Antibody variants against a Paenibacillus helix-turn-helix protein

The target is a helix-turn-helix domain-containing protein from Paenibacillus, possibly one domain of it: MPKRQKILLVEDLPDVCSPQICADFLGVSRNRIYELCQLSPEVNGIPSYTIGGSRKIDKSDLLLWKEAQRRFALQKFELAR

Starting antibody Fv, numbered sequentially along each chain: VH: EVQLVQSGAEVKKPGESLKISCKGSGYKFARLFIGWVRQMPGKGLEWMGFILVINSNTNYAPSFQGQVTISADKSISTAYLQWSSLKASDTAMYYCAREDLEENNVAIDSWGQGTLVTVSS VL: DIQMTQSPSSLSASVGDRVTITCRASQSVSNYLAWYQQKPGKAPKLLIYAANKLQSGVPSRFSGSGSGTDFTLTISSLQPEDFATYYCQQSYSEPLTFGQGTKVEIK

Co-folded model of the target and the binder:
Amino acid sequence: MPKRQKILLVEDLPDVCSPQICADFLGVSRNRIYELCQLSPEVNGIPSYTIGGSRKIDKSDLLLWKEAQRRFALQKFELAR
Amino acid sequence: EVQLVQSGAEVKKPGESLKISCKGSGYKFARLFIGWVRQMPGKGLEWMGFILVINSNTNYAPSFQGQVTISADKSISTAYLQWSSLKASDTAMYYCAREDLEENNVAIDSWGQGTLVTVSS
Amino acid sequence: DIQMTQSPSSLSASVGDRVTITCRASQSVSNYLAWYQQKPGKAPKLLIYAANKLQSGVPSRFSGSGSGTDFTLTISSLQPEDFATYYCQQSYSEPLTFGQGTKVEIK
Repeated sequence: MPKRQKILLVEDLPDVCSPQICADFLGVSRNRIYELCQLSPEVNGIPSYTIGGSRKIDKSDLLLWKEAQRRFALQKFELAR
Repeated sequence: EVQLVQSGAEVKKPGESLKISCKGSGYKFARLFIGWVRQMPGKGLEWMGFILVINSNTNYAPSFQGQVTISADKSISTAYLQWSSLKASDTAMYYCAREDLEENNVAIDSWGQGTLVTVSS
Repeated sequence: DIQMTQSPSSLSASVGDRVTITCRASQSVSNYLAWYQQKPGKAPKLLIYAANKLQSGVPSRFSGSGSGTDFTLTISSLQPEDFATYYCQQSYSEPLTFGQGTKVEIK
């Protein structure tokens, strides 16, 4: 049974996303989103912050991160691991 | 909304080094892709490469790889284009460019005013 | 690399004319296509992004169409301020590449 409706389109993203929304949109696990949020943006992390103990990711930072993956070759990102 | 202001014109001799700058206005400069575009006298536009300011990752067009260095200092909202040894063929106008990714696919929605670099003996 | 070929290289037109400039990519770039206007001594200005979306502040006489490999910039009624050089650019893959430009001159 479907549990919730996933947001898969850019225009449907809220201005402030939860880790689960980011995971659904990128097609990765929620745990992977938390890992990316723990990394510094300088080493390919996603900028994030907390409000009342809840982690938030701005839509603009999510889209920046996604576009950066597209623009940089896998070989370049592997060198940054 | 981002304004890009470039450093002034340069007159140089072959073999000299040069670093030109592109200063952005606005507090979100670190979140930008900043590109560089060359225009040789009377010629078209050539994309040279870009930097993602927040992590300093760069990518270069093949013809510019190893020929220039693109860098940034996010603490002063500034991107740079640098040559270690100029050639006469480097004479051109150089534009910095904001490569927008917020609403749409990548396009240059803001351009600096350009920096004219003249390299002659 | 994806090569972008503009046609024509130059054209002469009168105020009020409908002007059409084409841009062909050597392989599909989907809708990752932008159009720029450049006047002598000035930085380029974005007109159209995502193949057919008008940039804020750009007059509605400018329009873009196409997808994949074939794209068109249209000026429905040429104005005096539209005499300039126009460039397409693909952003589908690195390196980003521009067309060679189309100069629109007064007849």

All structures and binding effects here are model predictions, and experiments might show otherwise.

The first variant puts histidine in place of heavy-chain Phe50, lysine in place of heavy-chain Thr58, alanine in place of light-chain Tyr32 and glutamate in place of light-chain Ser93. Phe50 rests against target Arg71 and Phe72, Thr58 grazes Phe72, and the light-chain pair make no steady contact. Predicted call: reduced binding. No reliable pose emerges, and the parent stays. Losing the phenyl ring's packing may matter, but the substitutions cannot be separated.

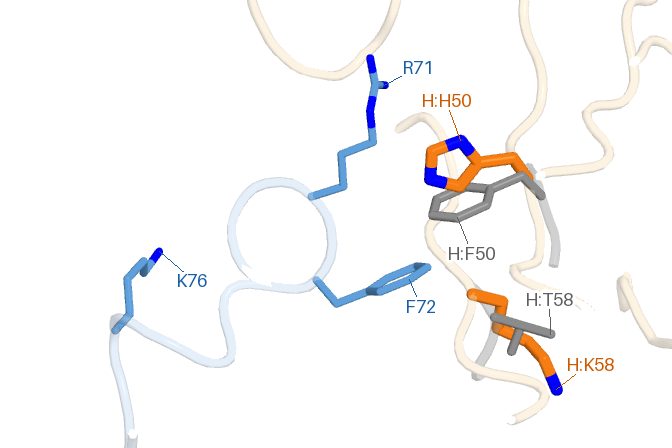
Heavy-chain Phe50 to histidine and Thr58 to lysine, with old side chains gray, new ones orange, and target Arg71, Phe72 and Lys76 blue. Here and below, any dashes link polar atoms that lie close in one sampled model; a bond that most other predictions lack is treated as absent in the text.

Next is asparagine in place of heavy-chain Glu103, a CDR-H3 residue with no steady target contact. The takeaway is that predicted binding holds steady. Asn103 only brushes target Val10 and Glu11, probably too lightly to matter, and is not kept.

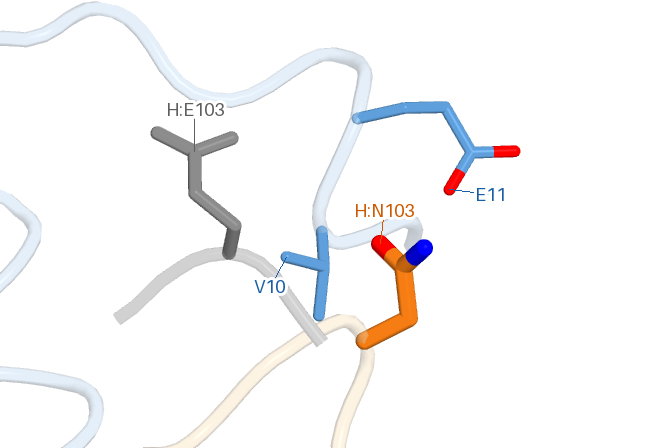
Heavy-chain Glu103 to asparagine near target Val10 and Glu11, with the old binder laid onto the new pose.

Tryptophan goes in place of light-chain Leu96, which just reaches target Arg71 from CDR-L3. For modelled binding, this is beneficial. Trp96 lies against Arg71, and its broad ring plausibly suits the arginine's flat, charged group better than leucine does. Meanwhile heavy-chain Val106 loses target Glu67, which heavy-chain Glu99 approaches despite their like charges. This variant becomes the parent.

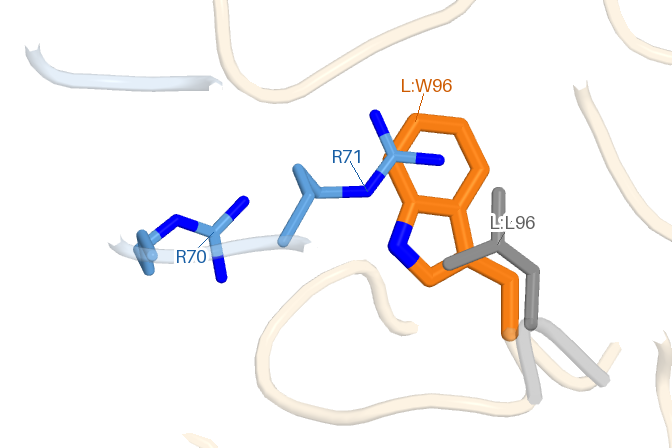
Light-chain Leu96 to tryptophan, with target Arg70 and Arg71.

A combined variant has valine, methionine and proline in place of heavy-chain Ile54, Asn55 and Val106, plus asparagine in place of light-chain Glu94. Ile54 touches target Pro41, Asn55 touches target Glu42, Val106 has no steady partner, and Glu94 forms a salt bridge with target Arg71. Predicted call: enhanced binding.

Val54 now meets target Pro41 and Glu42, Met55 meets target Glu42 and Asn44, and Pro106 meets target Glu67. Asn94 trades the salt bridge for hydrogen bonds to the side chain and backbone of Arg71. Elsewhere, heavy-chain Arg31 gains target Pro47 and heavy-chain Asn104 gains target Leu63 and Lys66, while heavy-chain Phe33 leaves Arg71. Broader packing may explain the gain, though this variant alone credits no single substitution. All four carry forward.

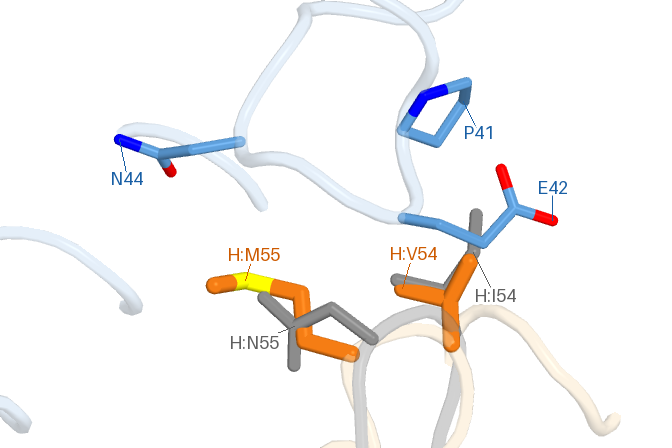
Heavy-chain Asn55 to methionine and Ile54 to valine, with target Pro41, Glu42 and Asn44.

Alanine goes in place of heavy-chain Leu52, a CDR-H2 residue that sits against target Leu64 and Phe72. The takeaway is that computed binding deteriorates. Ala52 keeps Phe72 but loses Leu64, and other heavy-chain contacts with target Glu42 and Pro47 lapse. A methyl group seems too short to span this hydrophobic patch, so leucine stays.

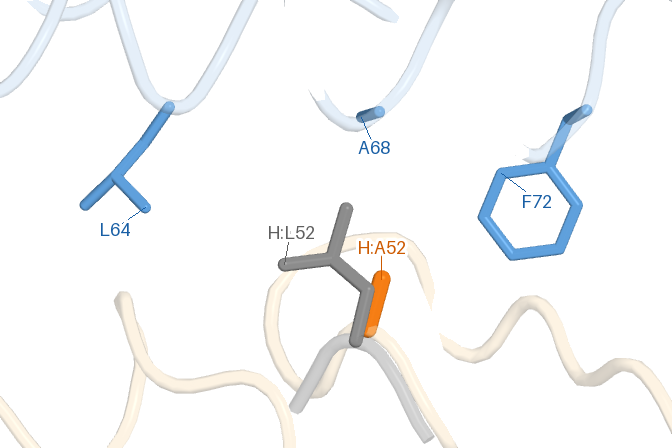
Heavy-chain Leu52 to alanine, with target Leu64, Ala68 and Phe72.

The next variant has tyrosine in place of heavy-chain Glu103, which now grazes target Val10. For predicted binding, this is inconsequential. Tyr103 also only grazes Val10, and heavy-chain Asn104 loses its packing against target Lys66. Position 103 appears too peripheral for charge or size to count, and the parent stands.

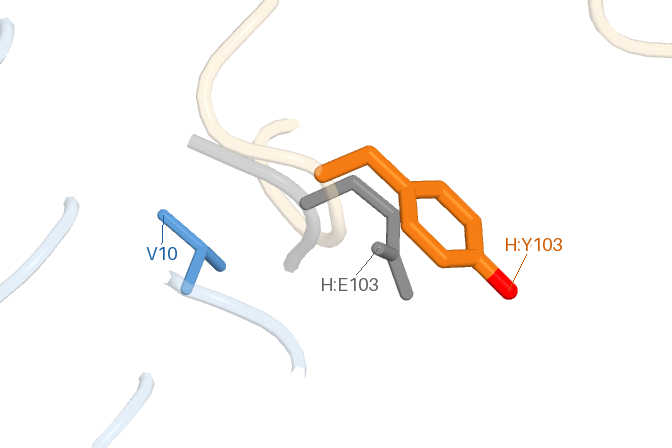
Heavy-chain Glu103 to tyrosine, with target Val10.

Leucine, glutamate and lysine go in place of heavy-chain Thr58, Asn59 and Leu101, with tryptophan in place of light-chain Tyr92. Thr58 and Asn59 skim target Phe72, Leu101 nestles against target Leu63, Leu64 and Glu67, and the Tyr92 backbone hydrogen-bonds to target Arg70. Predicted call: greatly reduced binding. The antibody cannot be placed reliably, and the variant is dropped. A charged lysine against the target's leucines is one plausible cause, untested on its own.

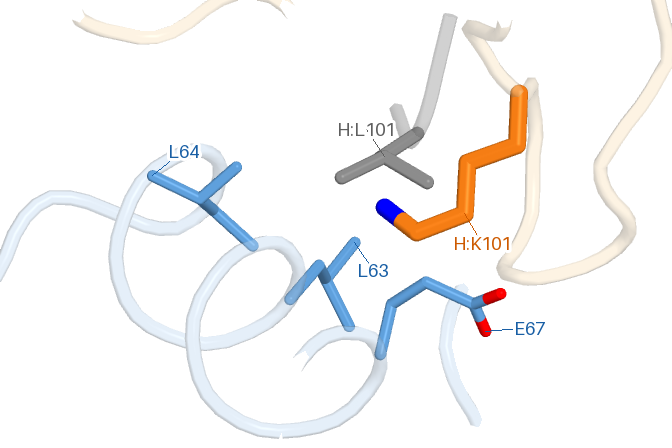
Heavy-chain Leu101 to lysine, with target Leu63, Leu64 and Glu67.

Glutamine goes in place of heavy-chain Asn57, which leans on target Phe72 from CDR-H2. The takeaway is that modelled binding stays about level. Gln57 keeps that contact, so a slightly longer amide apparently adds nothing. The parent is unchanged.

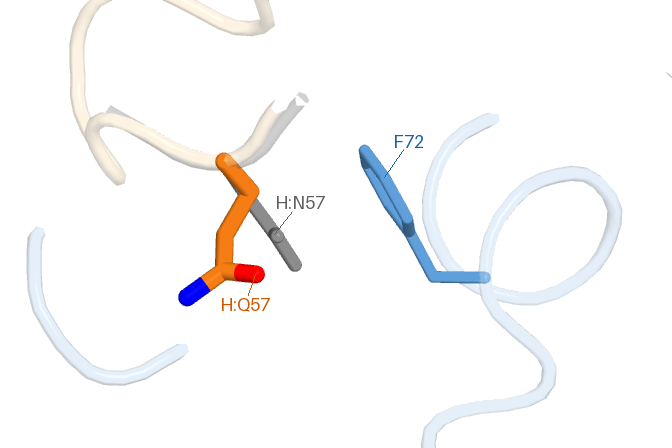
Heavy-chain Asn57 to glutamine, with target Phe72.

Arginine then goes in place of the same heavy-chain Asn57, against target Phe72. For predicted binding, this is beneficial, and Arg57 joins the parent. Its partner is still Phe72, so the contacts alone do not explain the gain. Its positive charge, which both amides lack, may favor the aromatic ring or nearby target Glu78.

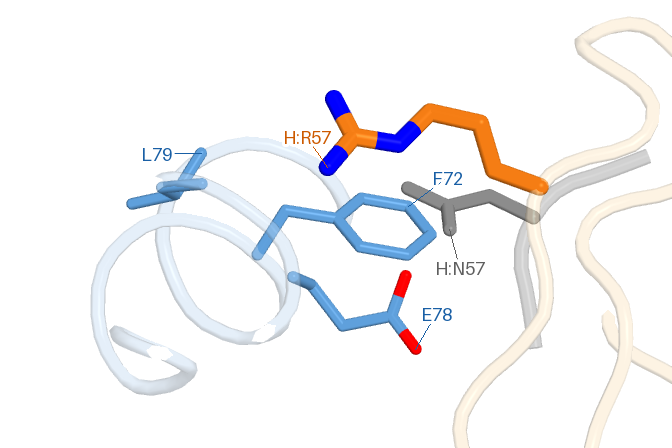
Heavy-chain Asn57 to arginine, with target Phe72, Glu78 and Leu79.

Next is isoleucine in place of heavy-chain Phe33, the CDR-H1 residue covering target Leu64, Glu67 and Ala68. Predicted call: reduced binding. Ile33 holds only Leu64. Heavy-chain Leu52 picks up Ala68, and heavy-chain Met55 shifts from target Glu42 and Asn44 to Pro41 and Trp65. The smaller, branched side chain probably cannot cover the helix as the ring does, and phenylalanine stays.

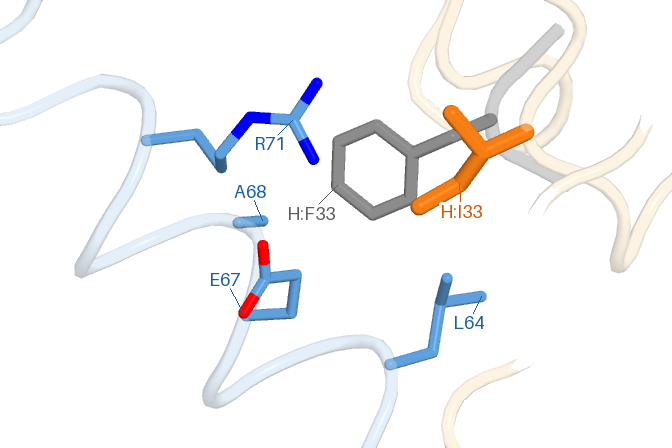
Heavy-chain Phe33 to isoleucine, with target Leu64, Glu67, Ala68 and Arg71.

Threonine goes in place of light-chain Ser91, whose backbone hydrogen-bonds to target Arg70. The takeaway is that computed binding holds steady. The bond persists, presumably because it does not depend on the side chain. Serine is retained.

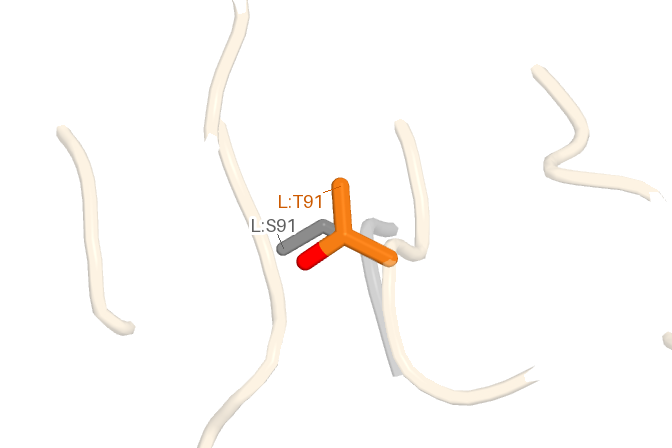
Light-chain Ser91 to threonine, with no target residue close enough to draw.

Valine goes in place of heavy-chain Ile108, a CDR-H3 residue without a steady target partner. For predicted binding, this is inconsequential. Val108 has no partner either, which likely explains the result, and the parent stands.

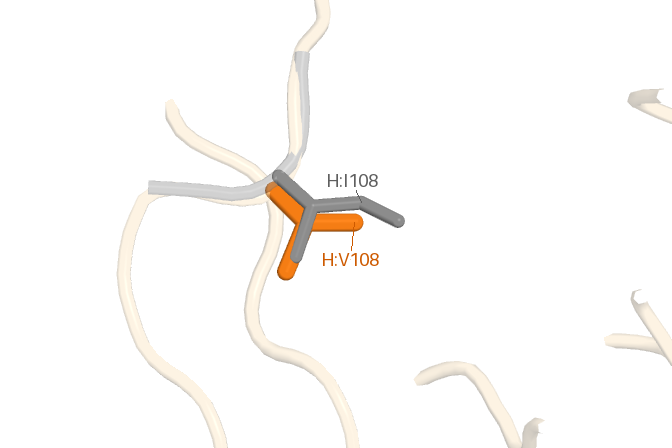
Heavy-chain Ile108 to valine, with no target residue close enough to draw.

Serine goes in place of heavy-chain Thr58, which lightly touches target Phe72 and Gln75. Predicted call: essentially no change in binding. Ser58 brushes only Phe72, suggesting that the lost methyl group contributes little. Threonine stays.

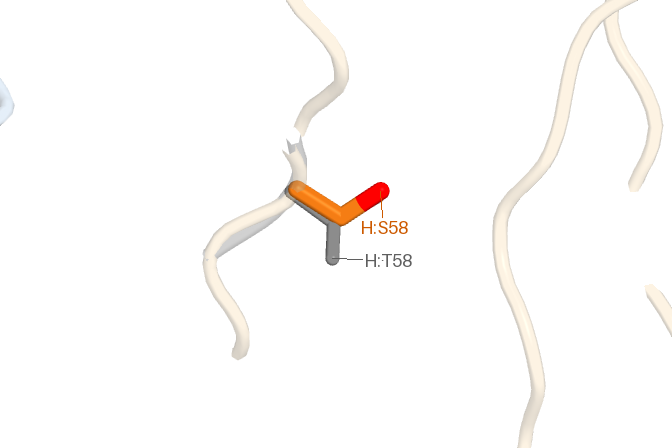
Heavy-chain Thr58 to serine, with no target residue close enough to draw.

Asparagine returns in place of heavy-chain Met55, which lies along target Glu42 and Asn44. The takeaway is that modelled binding deteriorates. Asn55 keeps Glu42 but loses Asn44. This reversal isolates one part of the earlier combined gain and supports a contribution from methionine, probably through its longer reach along the loop. Met55 is kept.

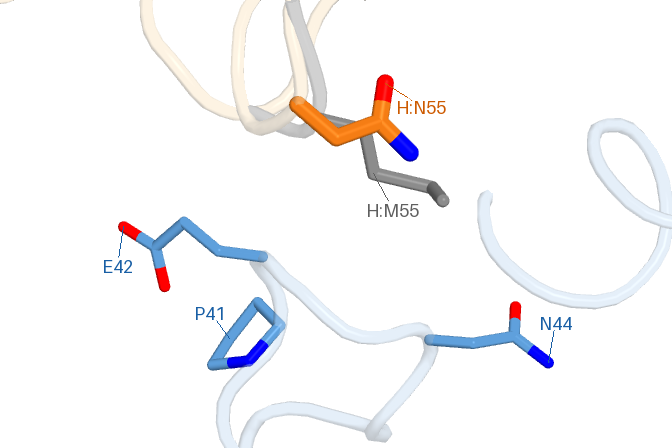
Heavy-chain Met55 to asparagine, with target Pro41, Glu42 and Asn44.

Alanine, glutamate and phenylalanine go in place of heavy-chain Arg31, Phe33 and Leu52, with valine in place of light-chain Tyr32. The heavy-chain residues all touch target Leu64, Arg31 also forms a salt bridge with target Asp61, and Tyr32 now rests on target Arg70. For predicted binding, this is very harmful. No dependable pose remains, and the parent stays. Losing the salt bridge and putting a negative charge beside target Leu64 and Glu67 could both contribute, but neither is isolated.

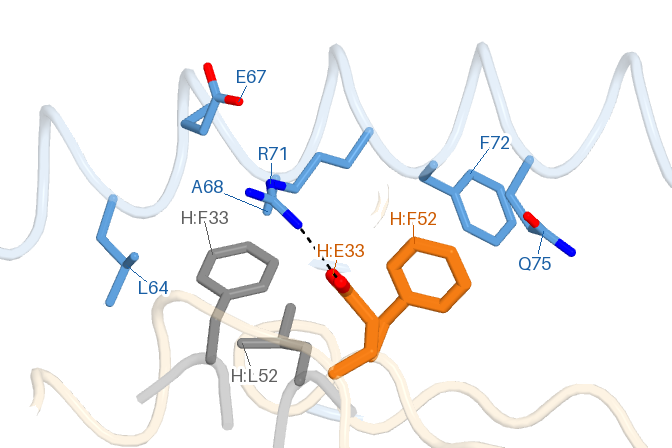
Heavy-chain Leu52 to phenylalanine and Phe33 to glutamate, with target Leu64, Glu67, Ala68, Arg71, Phe72 and Gln75.

The best design carries heavy-chain Val54, Met55, Arg57 and Pro106 with light-chain Asn94 and Trp96. It is predicted to bind far better than the start, with moderate confidence in the modelled interface.

Final sequence: VH: EVQLVQSGAEVKKPGESLKISCKGSGYKFARLFIGWVRQMPGKGLEWMGFILVVMSRTNYAPSFQGQVTISADKSISTAYLQWSSLKASDTAMYYCAREDLEENNPAIDSWGQGTLVTVSS VL: DIQMTQSPSSLSASVGDRVTITCRASQSVSNYLAWYQQKPGKAPKLLIYAANKLQSGVPSRFSGSGSGTDFTLTISSLQPEDFATYYCQQSYSNPWTFGQGTKVEIK

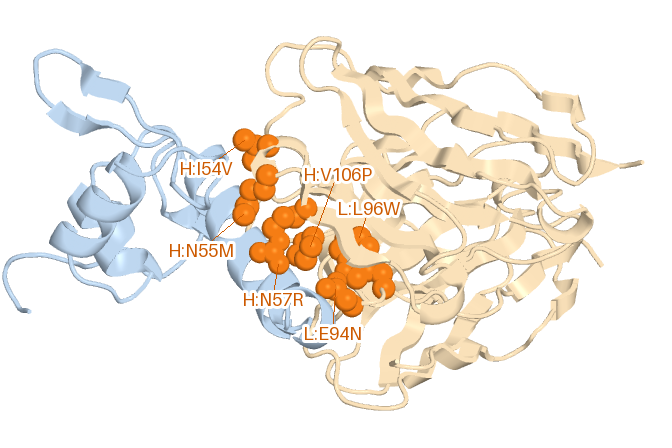
The final complex, with the target pale blue, the binder pale orange and side chains that differ from the start as orange spheres.

The predictions favor large hydrophobic side chains over the target's helical surface from Leu63 to Phe72. Single substitutions support an aromatic ring at heavy-chain 33 and leucine's reach at 52, while the case for heavy-chain Phe50 and Leu101 rests on contacts and combined variants. They also favor light-chain Trp96 against target Arg71, heavy-chain Arg57 against target Phe72, and the long heavy-chain Met55 along the target loop at Glu42 and Asn44.

Polar contacts complete the modelled interface. Heavy-chain Arg31, Lys74 and Glu99 form salt bridges with target Asp61, Glu42 and Arg71, respectively, and CDR-L3 hydrogen-bonds to target Arg70 and Arg71. The substitutions tried alone at heavy-chain 58, 103 and 108 and light-chain 91 offer little. The predictions argue against shrinking heavy-chain 33, 52 or 55 and, more tentatively, against putting polar or charged side chains at heavy-chain 33, 50 or 101.